# Substitutions in a minibinder against Porticoccaceae internalin

The target was internalin from a Porticoccaceae bacterium.

Target sequence: MKLFTIGLTFLFLIGCERYQVTINERQIYAPEQLFTDYQIPDPGLNSCIKQAILDRSIKRAEGLRSINCSYAGISNLDGLKRFTGLTTINLANNNLTDIKALMFFGQLSRLDLSGNESVPCTDIEALRELLPSELVAPENCL

Starting binder sequence: DEERERLEELAEQLTPEQRRILERVRRRFIRYVRNPEHEELLEEIEEMIIIFLLDGEEDIELLINALFQKFLRFIEAQEQQ

A model of the two together, with the target as the first chain:
Amino acid sequence: MKLFTIGLTFLFLIGCERYQVTINERQIYAPEQLFTDYQIPDPGLNSCIKQAILDRSIKRAEGLRSINCSYAGISNLDGLKRFTGLTTINLANNNLTDIKALMFFGQLSRLDLSGNESVPCTDIEALRELLPSELVAPENCL
Amino acid sequence: DEERERLEELAEQLTPEQRRILERVRRRFIRYVRNPEHEELLEEIEEMIIIFLLDGEEDIELLINALFQKFLRFIEAQEQQ
């Protein structure tokens, strides 16, 4: 066995990839019951959702109750409706124009859309009529 | 009345299958209507459903369920008054 003597520590790490073992020990031992069955094309939204799932150990889509995706450069909400259990959504300071996906959250109580200056104010008013709780509107719709 | 007439004109743009969806929605929701404010909200919900149907929404049943949850929460909140 010559693997130990040739600085094969690099090759030893490569061998660990068979089990999806990474250099990051935290990922190696993380419970792999996390929810992964979703597709979100927007890179900012995808990163935010992935982090929220990790931070809260979400195992089912319905278990994700709250997200803070402010200042994430988000312009496309496709795929967000997968998470039907959301009650609080912060999307402040993004680049949204189409907010129709937000109608899919029947339990939504708190929504922050401030700083999304390109959302039609008529769409904000339609959303406000269907939300029973709190909506923070874009400043140009006040 | 005028809003109901407008909804019927919008609904004429639906296919027969889409119209049957809208009729099922109304039958489900109407059972919970207690006053004119509930009827007004139901009409807004019907209009929203028509818009999504005309846009070709593939997850229309998911939308209907979300709007039903919102409708019930509105009724519940109003009854607290």

All structures and binding effects here are model predictions, and experiments might show otherwise.

## Contacts with target Glu129, Phe104 and Gln107

Glu44Asp shortened an acidic side chain in binder helix 3 that lay near the like-charged target Glu129. The variant was predicted to associate more readily than the starting design and became the parent. Asp44 packed against Glu129, and binder Arg73 gained contact with target Pro132. The charge conflict remained, so the shorter chain may simply have fitted better.

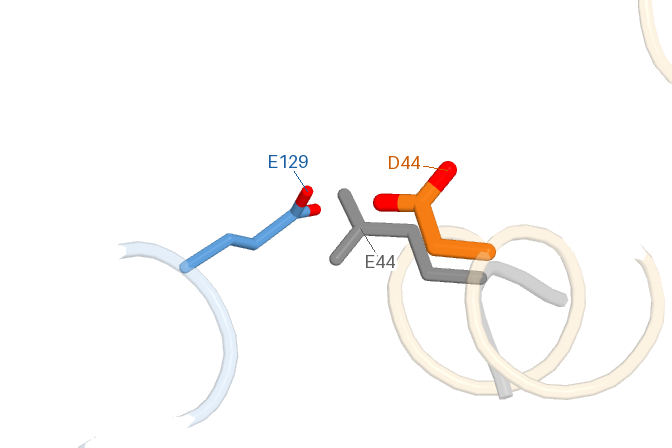
Glu44Asp beside target Glu129, with the old side chain in gray, the new one in orange and target residues in blue. Here and below, any dashes link polar atoms that lie close in one sampled model; only those that persist from model to model count as bonds in the text.

Asp44Gln was paired with Leu62Gln, which replaced a helix 4 leucine resting on target Thr84 and Phe104. The pair produced much looser predicted binding, and the parent was retained. Gln44 only grazed Glu129, while Gln62 kept Phe104 but traded Thr84 for a hydrogen bond to the target Lys81 backbone. Lost packing at either position could have contributed.

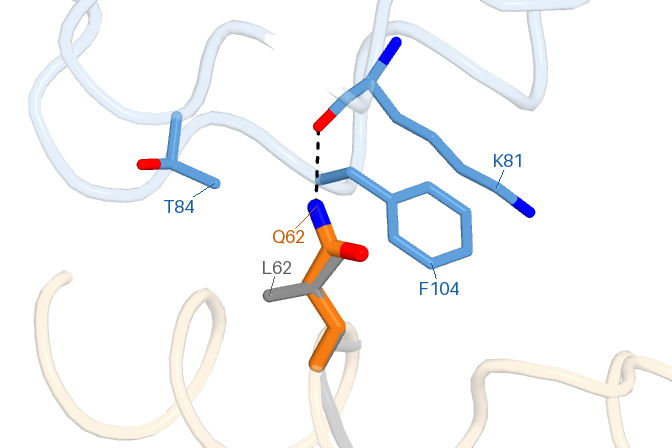
Leu62Gln with target Lys81, Thr84 and Phe104.

Leu62Met altered the same leucine, together with Arg73Lys; the helix 4 arginine had packed on target Gln107 and Pro132 and hydrogen-bonded to the Leu108 backbone. The prediction was an impairment, and neither was kept. Met62 shifted from Thr84 to Lys81, and Lys73 merely brushed Gly106 and Gln107. Binder Lys70 gained a bond to the target Phe105 backbone and binder Leu41 lost target Leu130, suggesting a slight repositioning.

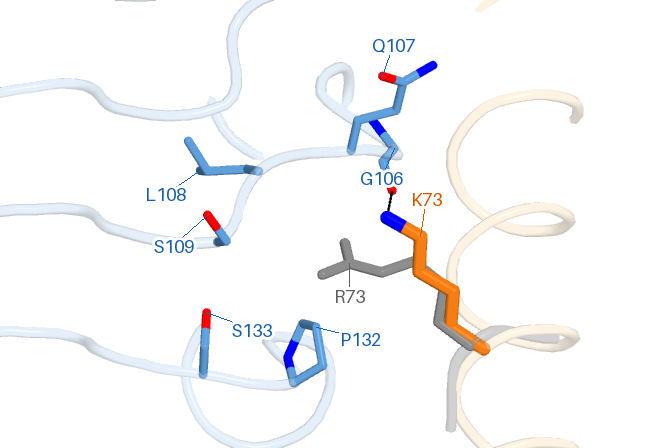
Arg73Lys with target Gly106 through Ser109, Pro132 and Ser133.

## The target's Phe105–Leu108 loop and Lys100

Met48Ile and Lys70Gln changed binder residues that packed on target Met103 and on Gly106 and Leu130, respectively. This variant was expected to associate more readily and became the parent. Ile48 stayed on Met103, while Gln70 hydrogen-bonded to the backbone of Phe105, Gly106 and Leu108. Binder Leu67 gained contact with Leu130 as Leu41 lost it. An amide, which both donates and accepts hydrogen bonds, plausibly suited the exposed loop backbone, although neither substitution was tested alone.

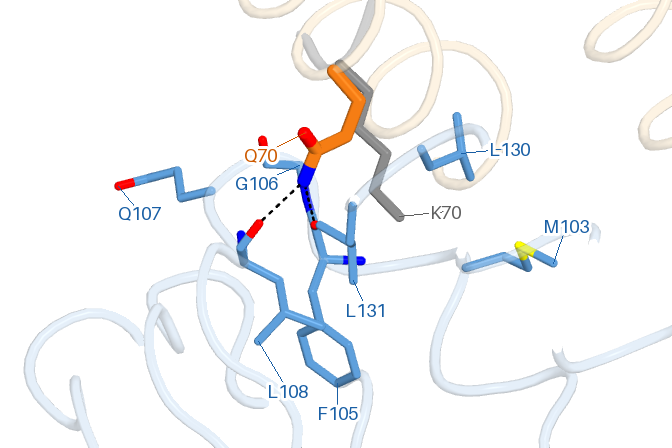
Lys70Gln with target Met103, Phe105 through Leu108, Leu130 and Leu131.

Arg73Lys was next made alone, replacing the arginine bonded to the target Leu108 backbone. It loosened predicted binding and was dropped. Lys73 kept both the bond and the charge, so the contacts did not explain the loss; arginine's broad guanidinium group may fit this loop better.

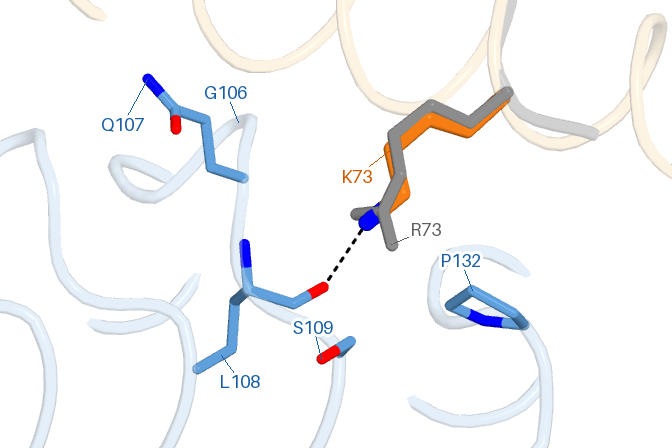
Arg73Lys with target Gly106 through Ser109 and Pro132.

Glu40His and Asp55Glu changed helix 3 residues, the first without a persistent target contact and the second just reaching target Lys100. A large impairment was predicted, and the parent stood. The contacts were essentially unchanged and offered no explanation.

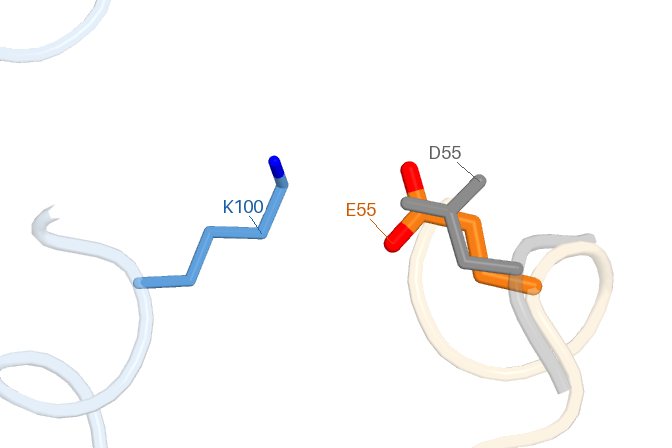
Asp55Glu beside target Lys100.

## The surface around target Met103 and Phe104

Leu63Ile changed a helix 4 residue packed against target Met103 and Phe104. The variant was predicted to associate far less readily and was discarded. It could not be placed reliably on the target. Since the two residues are isomers, shape was the likely cause: isoleucine branches nearer the backbone and is less favorable in helices.

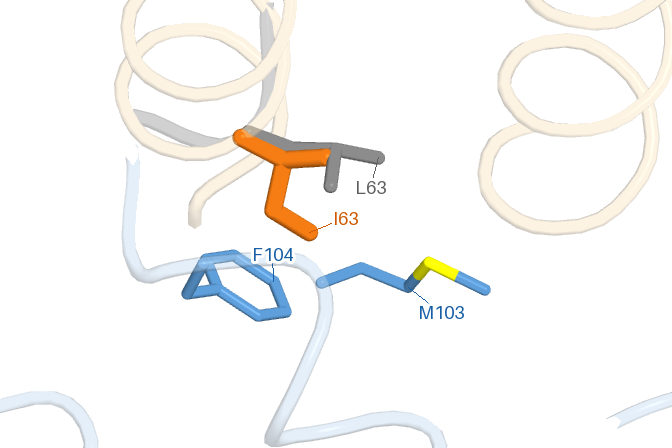
Leu63Ile, overlaid on the parent's pose, with target Met103 and Phe104.

Leu62Gln, at the contact with target Thr84 and Phe104, was combined with Ile75Val, which had no steady target partner. Predicted binding was looser, and the parent was kept. Gln62 again exchanged Thr84 for the Lys81 backbone, suggesting that this hydrogen bond did not repay the loss of nonpolar packing, though Val75 may also have contributed.

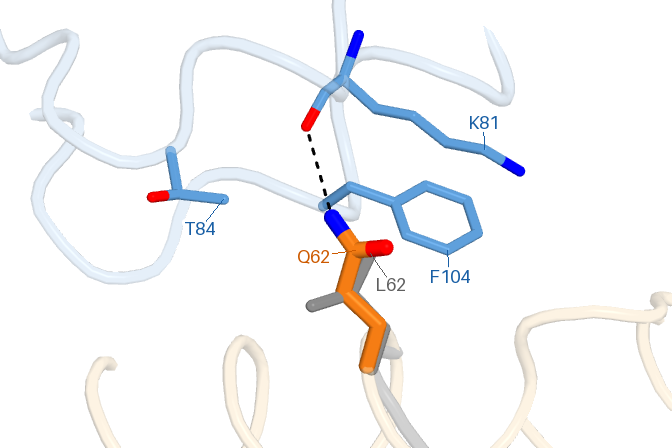
Leu62Gln with target Lys81, Thr84 and Phe104.

Phe52Asn, Glu57Arg, Leu67Phe and Arg73Ser were introduced together. Binder Phe52 had covered target Lys100, Met103 and Phe104; Glu57 had formed a salt bridge with Lys81 and touched Phe104; Leu67 had met Leu130; and Arg73 had bonded to Leu108. The predicted impairment was large, and none was retained. No dependable binding pose emerged. Removing an aromatic ring and placing a positive charge near Lys81 were both plausible causes.

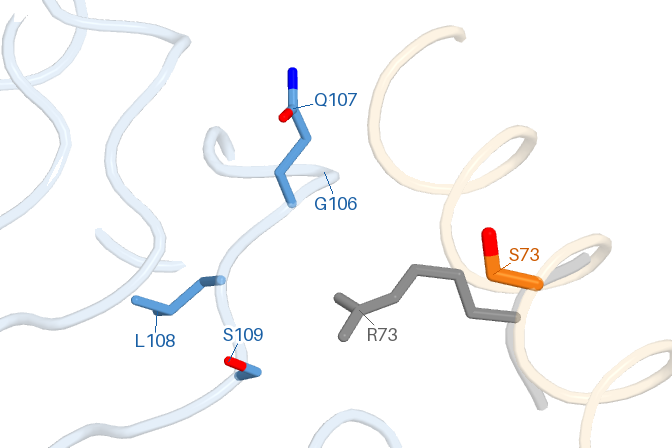
Arg73Ser, overlaid on the parent's pose, with target Gly106 through Ser109.

Asp55Val and Ala66Ser replaced the aspartate grazing target Lys100 and a helix 4 alanine packed on target Phe104. Association was expected to be far poorer, so the parent remained. The variant's position on the target was uncertain. A hydroxyl may have suited the aromatic surface poorly, or the acid near Lys100 may have been missed.

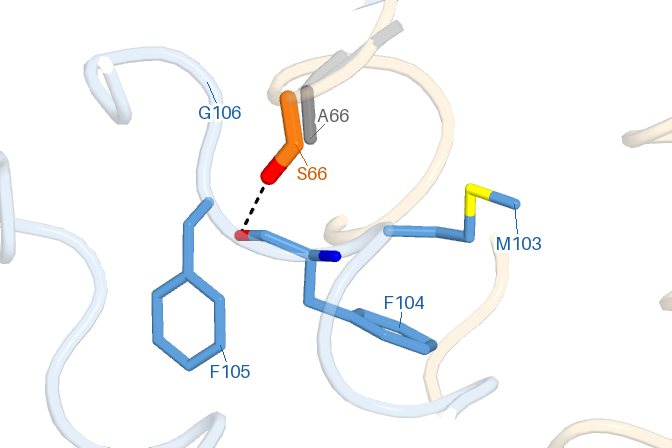
Ala66Ser with target Met103 through Gly106.

Leu62Ser and Ala66Val both changed residues lying on target Phe104, with Leu62 also touching Thr84. They gave much looser predicted binding and were dropped. The complex again lacked a reliable pose. Serine may have left a gap at position 62, while valine may have crowded position 66.

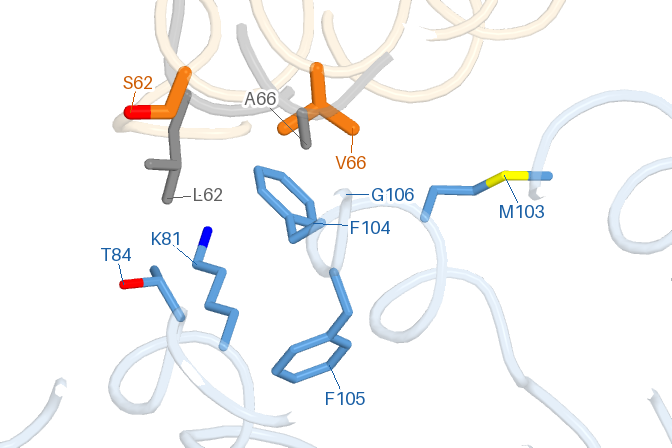
Leu62Ser and Ala66Val with target Lys81, Thr84 and Met103 through Gly106.

## Helix 3 and the edges of the interface

Glu40His was tested alone, at a binder position with no lasting target contact. An impairment was predicted, and it was not kept. His40 also lacked a partner, leaving the result unexplained. The loss was smaller than when Asp55Glu accompanied it.

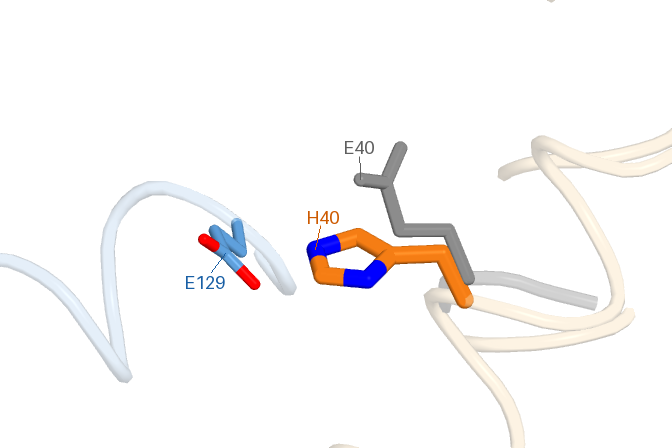
Glu40His with target Glu129.

Leu41Pro, Ile48Ala, Glu57Gln and Leu67Ile were combined. Binder Leu41 had skimmed target Glu129 and Leu130, Ile48 had packed on Met103, Glu57 had engaged Lys81 and Phe104, and Leu67 had rested on Leu130. The variant was predicted to associate far less readily and was discarded. Its binding mode was unresolved. Proline could have disrupted helix 3, alanine reduced packing, or glutamine removed the salt bridge.

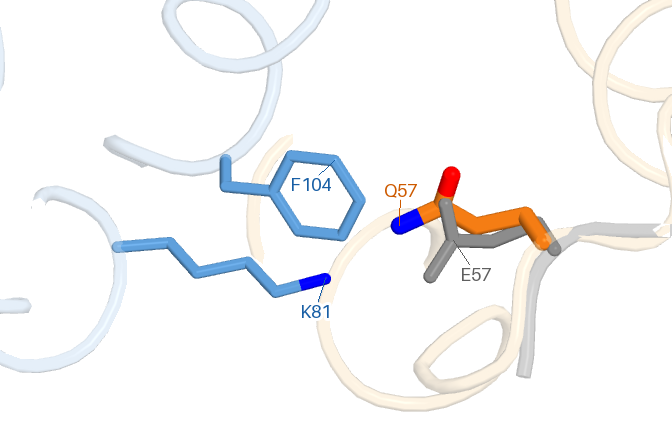
Glu57Gln, overlaid on the parent's pose, with target Lys81 and Phe104.

Gln80Ala trimmed a residue near the binder's C terminus that made no steady target contact. Predicted binding was about equivalent, and the parent was retained. Ala80 likewise stayed clear of the target, consistent with a position outside the interface.

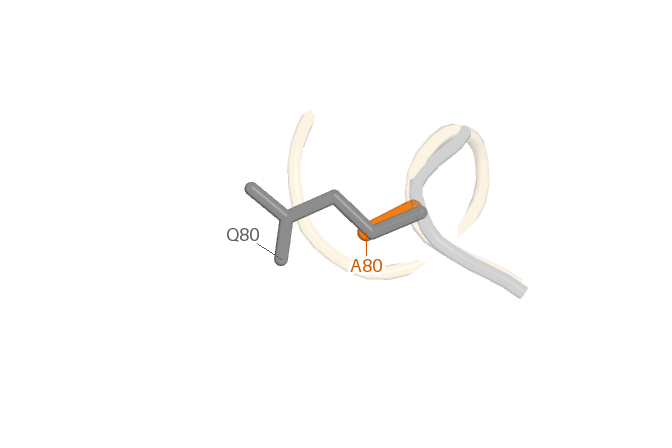
Gln80Ala, with no target residue close enough to be drawn.

Ile21Val, Asp44Arg, Glu46Gln and Asp55Glu were made together. Binder Asp44 had sat near the like-charged target Glu129 and Asp55 had grazed Lys100, while the other two had no persistent target partners. An improvement was predicted, and this variant became the parent. Arg44 packed on Glu129 and formed a salt bridge with it, while contacts at the other three positions were unchanged. Turning repulsion into attraction was the likeliest reason, though no variant isolated it.

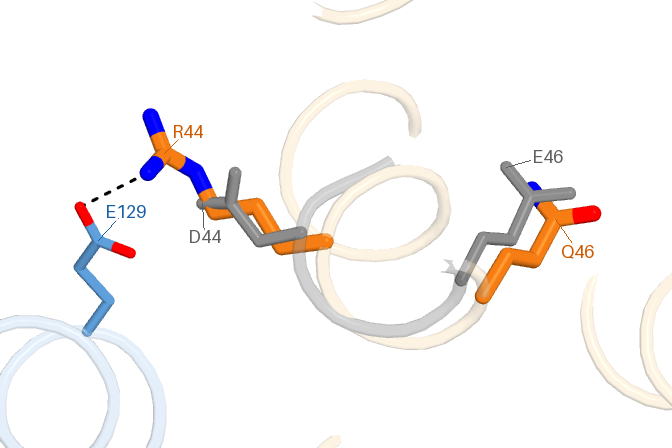
Asp44Arg and Glu46Gln with target Glu129.

Glu40His and Arg73Lys were paired in this parent, where Glu40 had no steady partner and Arg73 touched target Gln107 and Pro132 and bonded to Leu108. The variant was expected to associate less readily and was dropped. His40 brushed Glu129, and Lys73 kept the backbone bond but lost the packing, which may account for the decline.

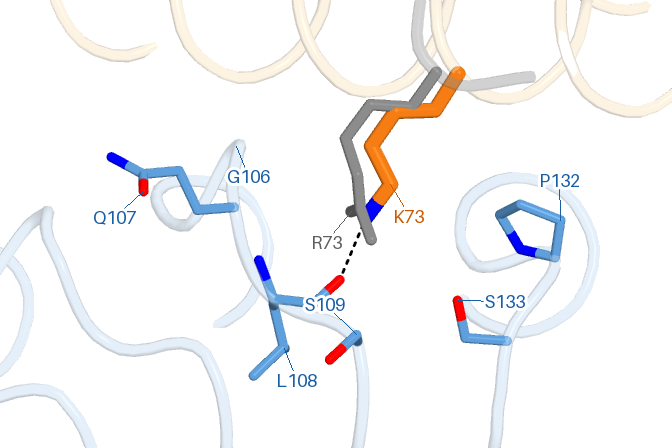
Arg73Lys with target Gly106 through Ser109, Pro132 and Ser133.

Glu40His was then made alone in the same parent, again at a residue without a stable target contact. Predicted binding was about equivalent, and the parent stood. His40 made no lasting contact either. This pointed to Arg73Lys as the main cost in the preceding variant and suggested that the effect of His40 depended on the surrounding sequence.

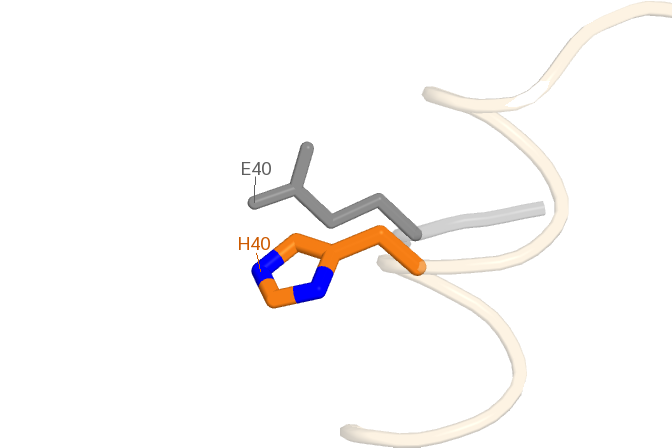
Glu40His, with no target residue close enough to be drawn.

Asp59Asn and Arg73Tyr replaced a binder loop aspartate salt-bridged to target Lys81 and the arginine contacting Gln107, Leu108 and Pro132. A large impairment was predicted, and neither was kept. Asn59 only grazed Lys81 and Phe104, and Tyr73 retained just Pro132. Losing the salt bridge and the backbone bond together probably explained the size of the effect.

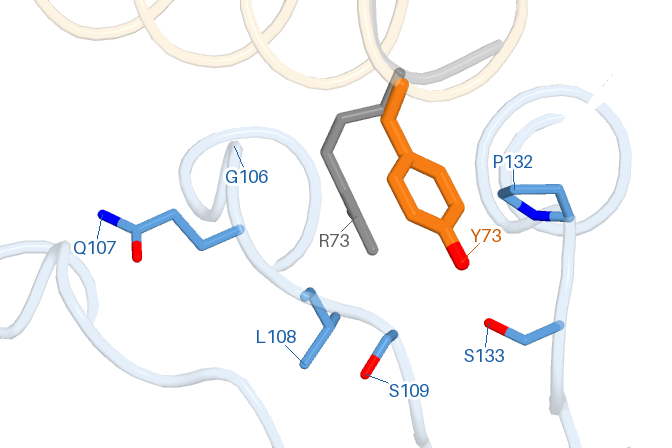
Arg73Tyr with target Gly106 through Ser109, Pro132 and Ser133.

## What the target wants from a binder

The best design carried Ile21Val, Glu44Arg, Glu46Gln, Met48Ile, Asp55Glu and Lys70Gln relative to the start. It was predicted to bind far better, with a confidently modelled interface.

Final binder sequence: DEERERLEELAEQLTPEQRRVLERVRRRFIRYVRNPEHEELLERIQEIIIIFLLEGEEDIELLINALFQQFLRFIEAQEQQ

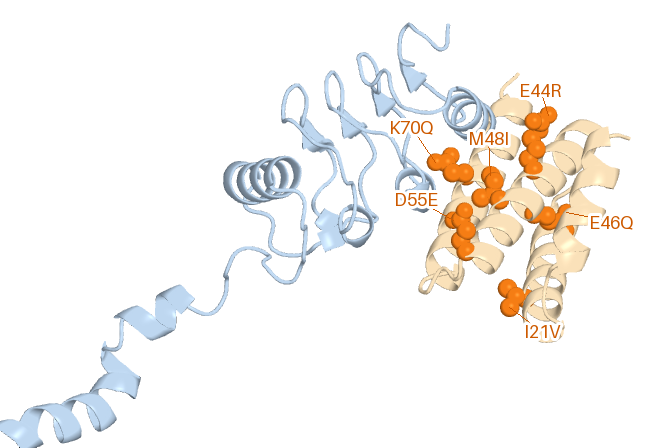
The whole final complex, with the target in pale blue, the binder in pale orange and side chains differing from the start as orange spheres.

The predictions favored a closely fitted nonpolar center. Binder Ile48, Phe52, Leu62, Leu63 and Ala66 covered target Met103 and Phe104, while Ile45 and Leu67 met Leu130. Around it they favored complementary charges, with binder Glu57 and Asp59 at target Lys81 and Arg44 at Glu129. The target's Phe105–Leu108 loop was best served by side chains that bonded to its backbone, namely Gln70 and Arg73, with Gln69 packed on Gly106.

The predictions argued against even conservative replacement of binder Leu63 or Arg73, each of which was costly alone. Variants that replaced Leu62, made Ala66 larger or polar, or removed an acid facing target Lys81 also fared worse, although that evidence came only from combined substitutions.